# Editing a minibinder against a bacterial PDZ domain

The surface covered by this binder centered on a strand near the target's C-terminus, which offered exposed backbone for pairing and hydrophobic side chains for burial. Polar loops and a short helix lay around it. The target was a PDZ domain-containing protein from Cypionkella sp., possibly just one domain of it, and the binder had 86 residues.

Target: MSLTEDQRGVMVMGVTPGSGAARSGLMVGDRIVAVENTQVNRINQLRAIISGAPPDTTVLIELERQGTPFLLALP

Starting binder: MDLDDIIDVDFEDLPPDLRAFFARHGVTRARRVRFREDGVRKTFYLVKRRGRPIVNLLLGPQPDGPPSAEAILDYSRRARRIFAAQ

Predicted starting complex, target first:
């Protein structure tokens, strides 16, 4: 998954076709607001939360898609 | 688009992992929305978390791809009205 960051936070720029993220509904243009209820503003924060999760943990991602809040449960 | 059902989720019937996930994130009520989009069955949830507004949830993975945004907006309005009224 390809990400960028700016003053608005972390944005999804690419999702590998066939990946777990793609099949779970992550899309280019999504703004990631929080992961596991921790607000994220930097890619390194996002990476740390995901890498620190126990194996086989379904991760909750809070995102905005075209201004609408949305939850994604990523296994 | 054809709605199949909107049901209240009985947390006692959930697989243990999903039940733990809902508990970990403070989900107190959930509705499952199932429908067909272009002949393909799609699912999403409306969830209420403690202290948070009702919000749409996609549980991954979705083998035939996620529901379109239009379908989620359409069916979530219907599901929210019933959900909020209870």
């Amino acid at each position: 998954m390809s990400l960028t960051e700016d003053q608005r936070g972390v944005m999804v720029m690419g999702v590998t076709p066939g990946s777990g993220a793609a099949r779970s509904g992550l899309m280019v243009g999504d703004r990631i607001v929080a992961v596991e209820n921790t607000q994220v503003n930097r890619i390194n924060q996002l990476r740390a939360i995901i890498s620190g999760a126990p194996p086989d943990t379904t991760v909750l991602i809070e995102l905005e898609r075209q201004g609408t809040p949305f939850l994604l449960a990523l296994p | 688009m054809d709605l199949d059902d909107i049901i209240d989720v009985d947390f006692e019937d959930l697989p243990p992992d999903l039940r733990a996930f809902f508990a970990r994130h403070g989900v107190t009520r959930a509705r499952r929305v199932r429908f067909r989009e272009d002949g393909v069955r799609k699912t999403f949830y409306l969830v209420k978390r403690r202290g948070r507004p009702i919000v749409n949830l996609l549980l991954g993975p979705q083998p035939d791809g996620p529901p379109s945004a239009e379908a989620i907006l359409d069916y979530s309005r219907r599901a929210r009205r019933i959900f909020a009224a209870q």

All structures and outcomes here came from a structural model, so they are plausible predictions that no experiment has checked.

Initially, the binder's fourth strand paired with target Leu71 and Ala73. On the binder's first helix, Phe21 lay against target Thr58, Leu60 and Ala73, while Arg24 and His25 reached target Glu36. Every edit was to the binder, and each mutant was compared with the template, the best design up to that point.

## His25Ile + Gly60Ser + Pro66Asp

Predicted binding was about the same, and the template stayed. Binder Ile25 still touched target Leu60 but could not make histidine's hydrogen bonds to target Glu36 and Asn37. In the loop after the pairing strand, Ser60 added hydrogen bonds to the backbone of target Ser24 and Gly25, while Asp66 only grazed that glycine. Gains and losses may have canceled.

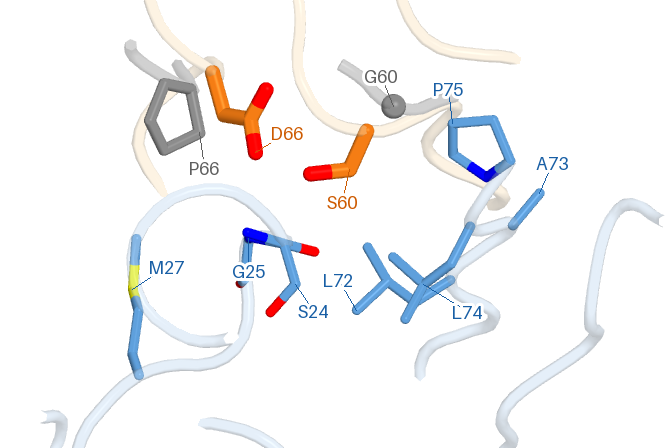
Gly60Ser and Pro66Asp near target Ser24, Gly25 and Leu72, with old side chains gray, new ones orange and target residues blue. Here and below, any dashes link polar atoms that lie close in one sampled model; the text goes by what most predictions agree on, which may be fewer bonds.

## Phe21Leu + Ala30Val + Asn56Arg

This mutant was computed to be roughly neutral and was not kept. Binder Leu21 remained against target Thr58 and Leu60, trading Ala73 for Val59. Arg56 reproduced asparagine's contacts with target Phe70 and Leu71, and position 30 stayed off the interface.

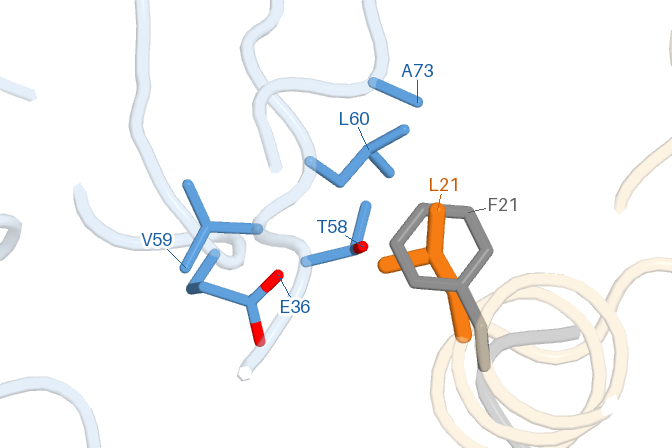
Phe21Leu beside target Thr58, Val59, Leu60 and Ala73.

## His25Arg + Arg49Leu + Glu70Arg

These edits were expected to reduce affinity sharply, and the model found no reliable placement for the binder. Binder His25 and Arg49, on the third strand, had both hydrogen-bonded to target Asn37, whereas binder Glu70 had no lasting contact. Disturbing both partners of that asparagine may have been costly.

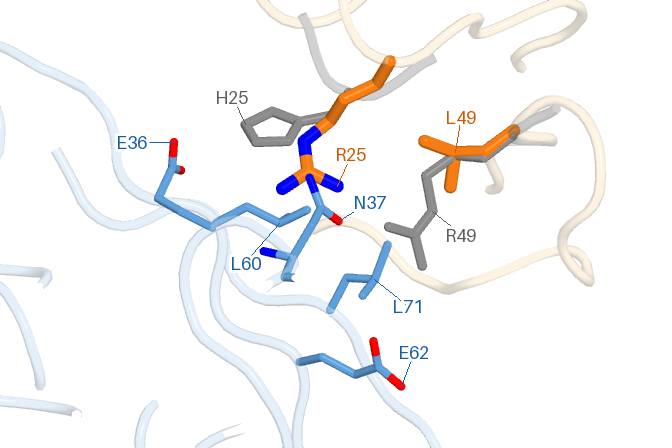
His25Arg and Arg49Leu, overlaid on the template's pose, near target Glu36, Asn37 and Glu62.

## Leu57Pro

Predicted binding was stronger with this single edit, which gave a new template. In the pairing strand, binder Leu57 had rested against target Leu71 and Leu72. Pro57 instead met target Phe70 and formed a backbone hydrogen bond with Leu71, the former role of binder Asn56. Binder Leu58 gained target Leu71 and binder Leu59 gained target Phe70, while binder Val55 lost target Pro69 and Phe70.

The strand appeared to have slid by one residue. Proline has no amide hydrogen but can accept a hydrogen bond through its carbonyl, and its rigid ring may have favored the new alignment.

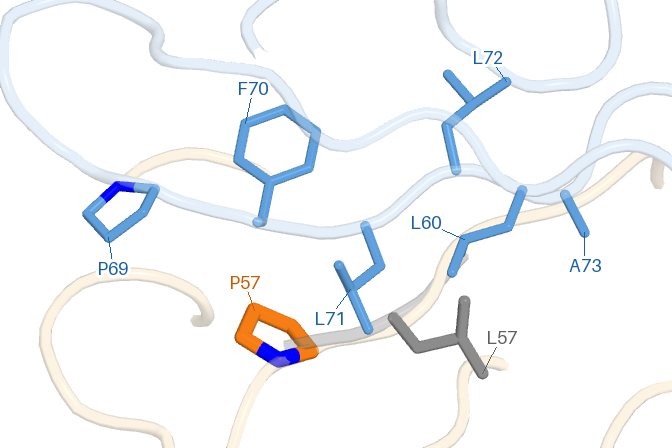
Leu57Pro beside target Phe70, Leu71 and Leu72.

## Asn56Tyr + Ala69Phe + Leu73Met

This combination was computed to be favorable and became the template. On the binder's second helix, Ala69 had touched target Met27; Phe69 reached target Arg65, Gln66 and Phe70. Met73 met target Thr68 and Phe70, where leucine had made no lasting contact. On the strand, Tyr56 kept target Leu71 and added Pro69. Burying more surface around target Phe70 probably helped, although no edit was tested alone.

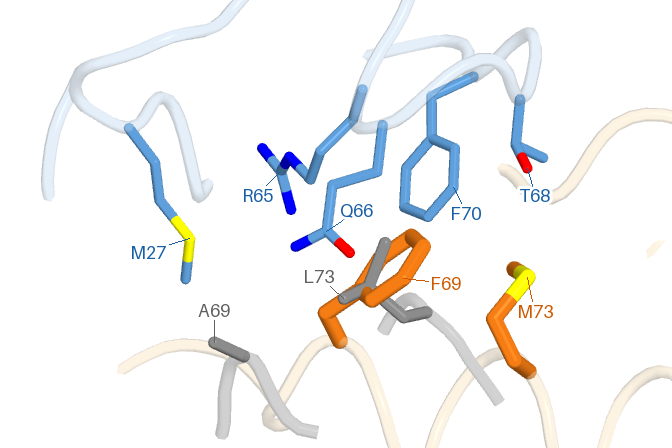
Ala69Phe and Leu73Met near target Arg65, Gln66, Thr68 and Phe70.

## Phe21Met

Expected affinity hardly changed, so phenylalanine stayed. Binder Met21 gave up target Ala73 but held Thr58 and Leu60, suggesting that a flexible hydrophobic chain could replace the ring.

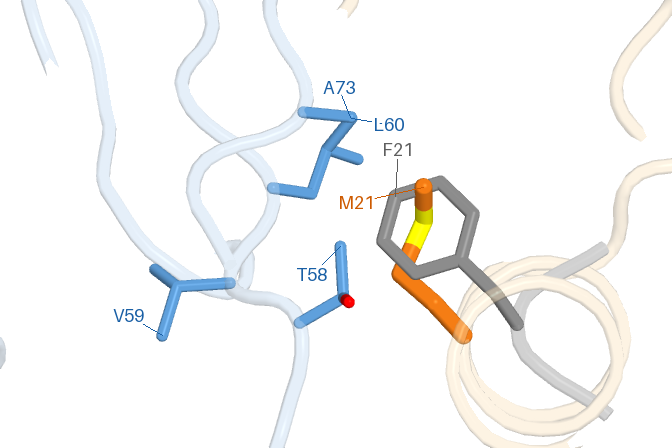
Phe21Met beside target Thr58, Leu60 and Ala73.

## His25Val + Arg52Pro + Leu58Lys

Predicted binding was far weaker. Binder Val25 lost the hydrogen bonds to target Glu36 and Asn37, and Pro52, in a loop, lost the salt bridge to target Glu62. Lys58 abandoned target Leu71 and Leu72, a hydrophobic site poorly suited to a charge. The binder shifted, and its Pro57 no longer paired with target Leu71.

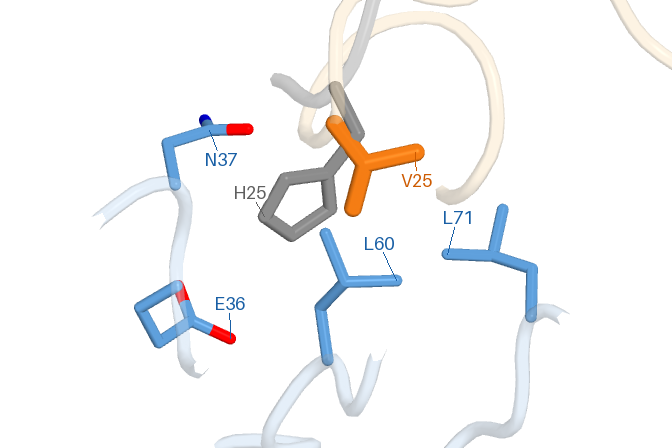
His25Val near target Glu36, Asn37 and Leu60.

## Arg52Glu

The charge reversal was computed to be about neutral and was not adopted. Binder Glu52 had no lasting target contact, so the salt bridge to target Glu62 appeared dispensable, perhaps because binder Arg49 also served that glutamate in the template.

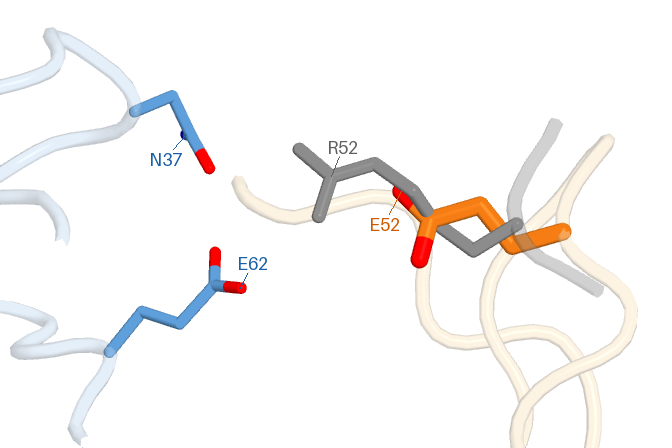
Arg52Glu near target Asn37 and Glu62.

## Leu46Tyr + Gly60Ser + Ser76Leu

The mutant was computed to be strongly unfavorable, with no dependable model of the complex. Binder Leu46 and Ser76 had been off the interface, and Gly60 had only brushed target Arg23, Ser24 and Ala73. Ser60 had been tolerated before the strand slid, and the contacts did not explain this loss.

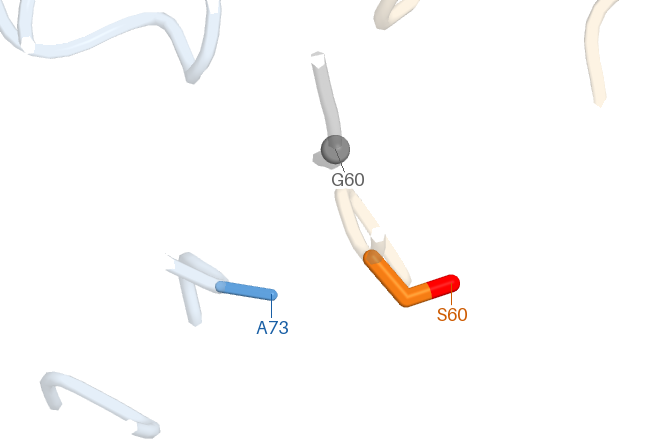
Gly60Ser beside target Ala73.

## Arg52Pro + Pro57Gln + Pro61Arg

A large drop in affinity was expected, and the binder's position became uncertain. The edits removed binder Arg52, partner of target Glu62, along with Pro61, which had touched target Arg23 and Pro75, and Pro57, which had lain against target Phe70. Losing Pro57 may have unsettled the strand's alignment.

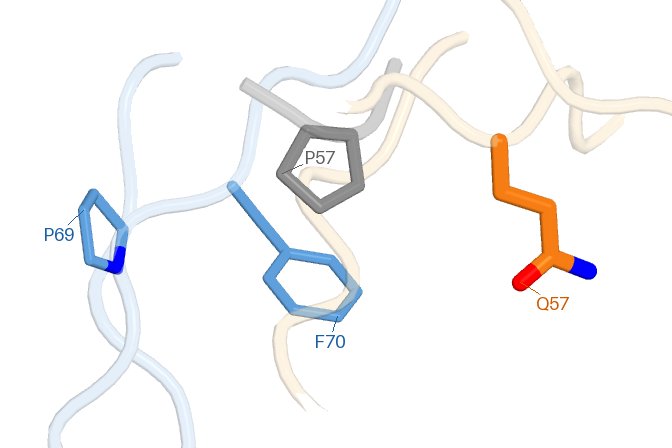
Pro57Gln, overlaid on the template's pose, near target Pro69 and Phe70.

## His25Lys + Leu59Phe + Pro66Ala

Predicted binding weakened greatly. Binder Lys25 kept the hydrogen bond to target Asn37 but not to Glu36. Phe59 retained leucine's contacts and added target Ser24 and Gly25, while Ala66 loosened from that glycine. Binder Phe21 and Arg24 both lost target Thr58, so the larger ring may have displaced the binder a little.

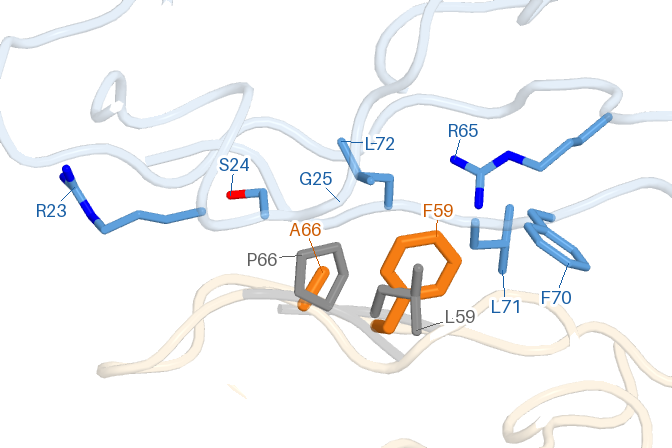
Leu59Phe and Pro66Ala near target Ser24, Gly25, Phe70 and Leu72.

## Leu58Asp

This edit alone was computed to be highly unfavorable and left no trustworthy bound structure. Binder Leu58 had nestled against target Leu71 and Leu72. Aspartate is shorter, costly to strip of water and a poor strand former, all likely drawbacks here.

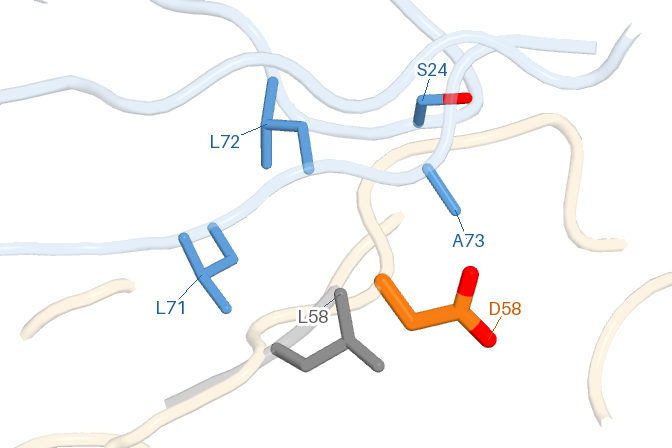
Leu58Asp, overlaid on the template's pose, near target Leu71, Leu72 and Ala73.

## Arg24Ile + Arg49His + Pro57Trp

Affinity was expected to fall steeply, and the model could not settle on a complex. Binder Arg24 had bonded to target Glu36 and the Thr58 backbone, and Arg49 to target Asn37 and Glu62. Both salt bridges were presumably lost, while bulky tryptophan replaced the proline beside target Phe70. Any of these changes could have contributed.

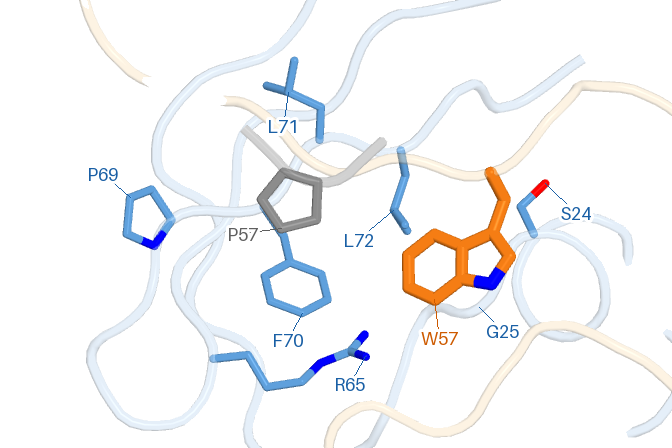
Pro57Trp, overlaid on the template's pose, near target Pro69, Phe70 and Leu71.

## Val47Lys + Arg52Lys + Leu59His

Predicted binding was much weaker, with no credible docked arrangement. Binder Val47 had only skimmed target Leu71, and Lys52 preserved a charge that had seemed dispensable. Polar His59 was a plausible cause, since leucine there had lain against target Phe70 and Leu72, though Lys47 could also have disturbed the binder's third strand.

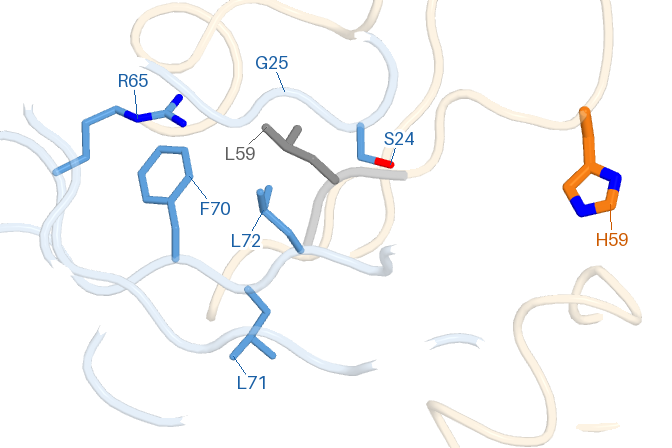
Leu59His, overlaid on the template's pose, near target Phe70, Leu71 and Leu72.

## Val9Ile + Arg31Ile + Tyr56Arg

These edits were expected to enhance affinity and were carried forward. Binder Arg56 kept tyrosine's contacts with target Pro69 and Leu71 and added a salt bridge to Glu62. Arginine's long stem and charged tip suited this mixed patch, which it had not engaged in the same way before the strand slid. Binder positions 9 and 31 stayed off the interface, but indirect contributions could not be excluded.

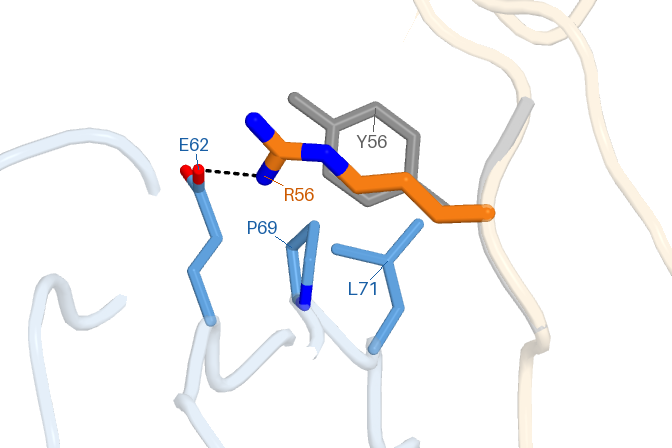
Tyr56Arg beside target Glu62, Pro69 and Leu71.

## Phe21Leu + Arg56Asn + Pro57Leu

This mutant was computed to be unfavorable. Binder Leu21 lost target Ala73, a loss tolerated earlier. Asn56 gave up the salt bridge to target Glu62 and returned to target Phe70 and the Leu71 backbone, while Leu57 returned to target Leu71 and Leu72. Restoring the original residues had apparently restored the original, less favorable alignment.

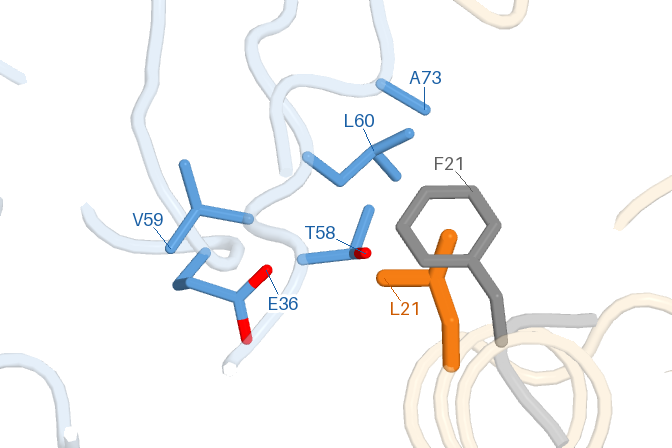
Phe21Leu near target Thr58, Leu60 and Ala73.

## Phe21Ser + Arg49His + Phe69Met

Predicted binding became far weaker. Binder Ser21 hydrogen-bonded to the target Thr58 backbone but offered little hydrophobic surface and lost target Ala73. His49 kept target Asn37 but lost the salt bridge to Glu62. Met69 lost target Gln66, and binder Met73 parted from target Phe70. The damage may have been cumulative.

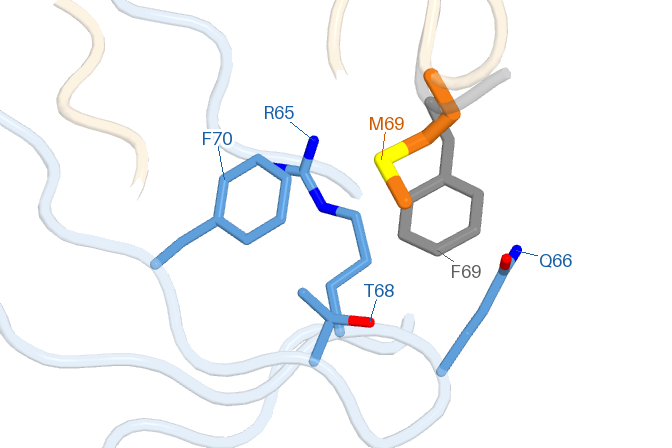
Phe69Met near target Arg65, Gln66 and Phe70.

## Leu58Val

This conservative edit was expected to reduce affinity greatly. Binder Val58 still touched target Leu71 but no longer reached Leu72, and a new contact between binder Phe69 and target Thr68 did not compensate. The site seemed to need leucine's length as well as its hydrophobicity.

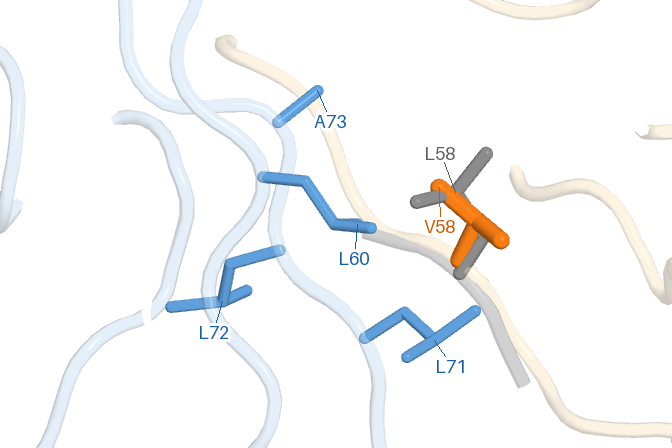
Leu58Val beside target Leu71 and Leu72.

## The best design

The best design carried Val9Ile + Arg31Ile + Asn56Arg + Leu57Pro + Ala69Phe + Leu73Met. Its predicted binding was far stronger than that of the starting binder, and its interface was modeled with confidence.

Final binder: MDLDDIIDIDFEDLPPDLRAFFARHGVTRAIRVRFREDGVRKTFYLVKRRGRPIVRPLLGPQPDGPPSFEAIMDYSRRARRIFAAQ

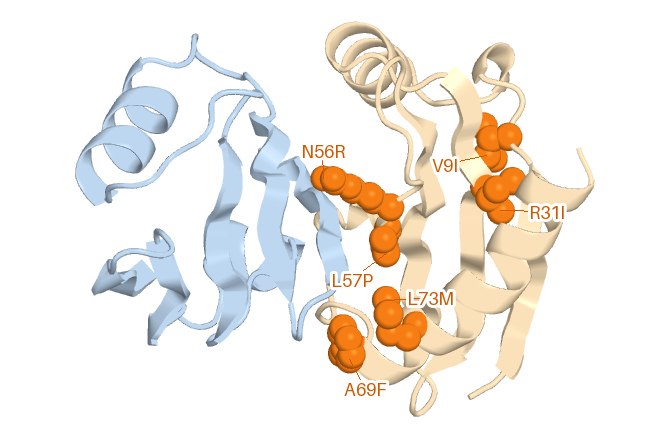
The final complex, with the target pale blue, the binder pale orange and side chains that differ from the start as orange spheres.

## What this target wants from a binder

The predictions favored a strand paired with target Leu71 and Ala73, with proline at binder position 57 apparently setting the alignment. Leu58 had the clearest side-chain requirement, since both aspartate and valine were computed to be very unfavorable on their own. They also favored covering target Phe70 with hydrophobic binder residues: Pro57, Leu59, Phe69, Ile72 and Met73.

At the edges, the predictions favored a sizable hydrophobic residue at binder position 21 against target Leu60, and arginine at position 56 reaching target Glu62. Binder Arg24, His25 and Arg49 supplied polar contacts to target Glu36 and Asn37, though none was tested alone, while Arg52 appeared replaceable. The changes to avoid were shortening or charging binder position 58 and, on the less certain evidence of combined edits, replacing Pro57 or putting a bulkier or polar ring at position 59.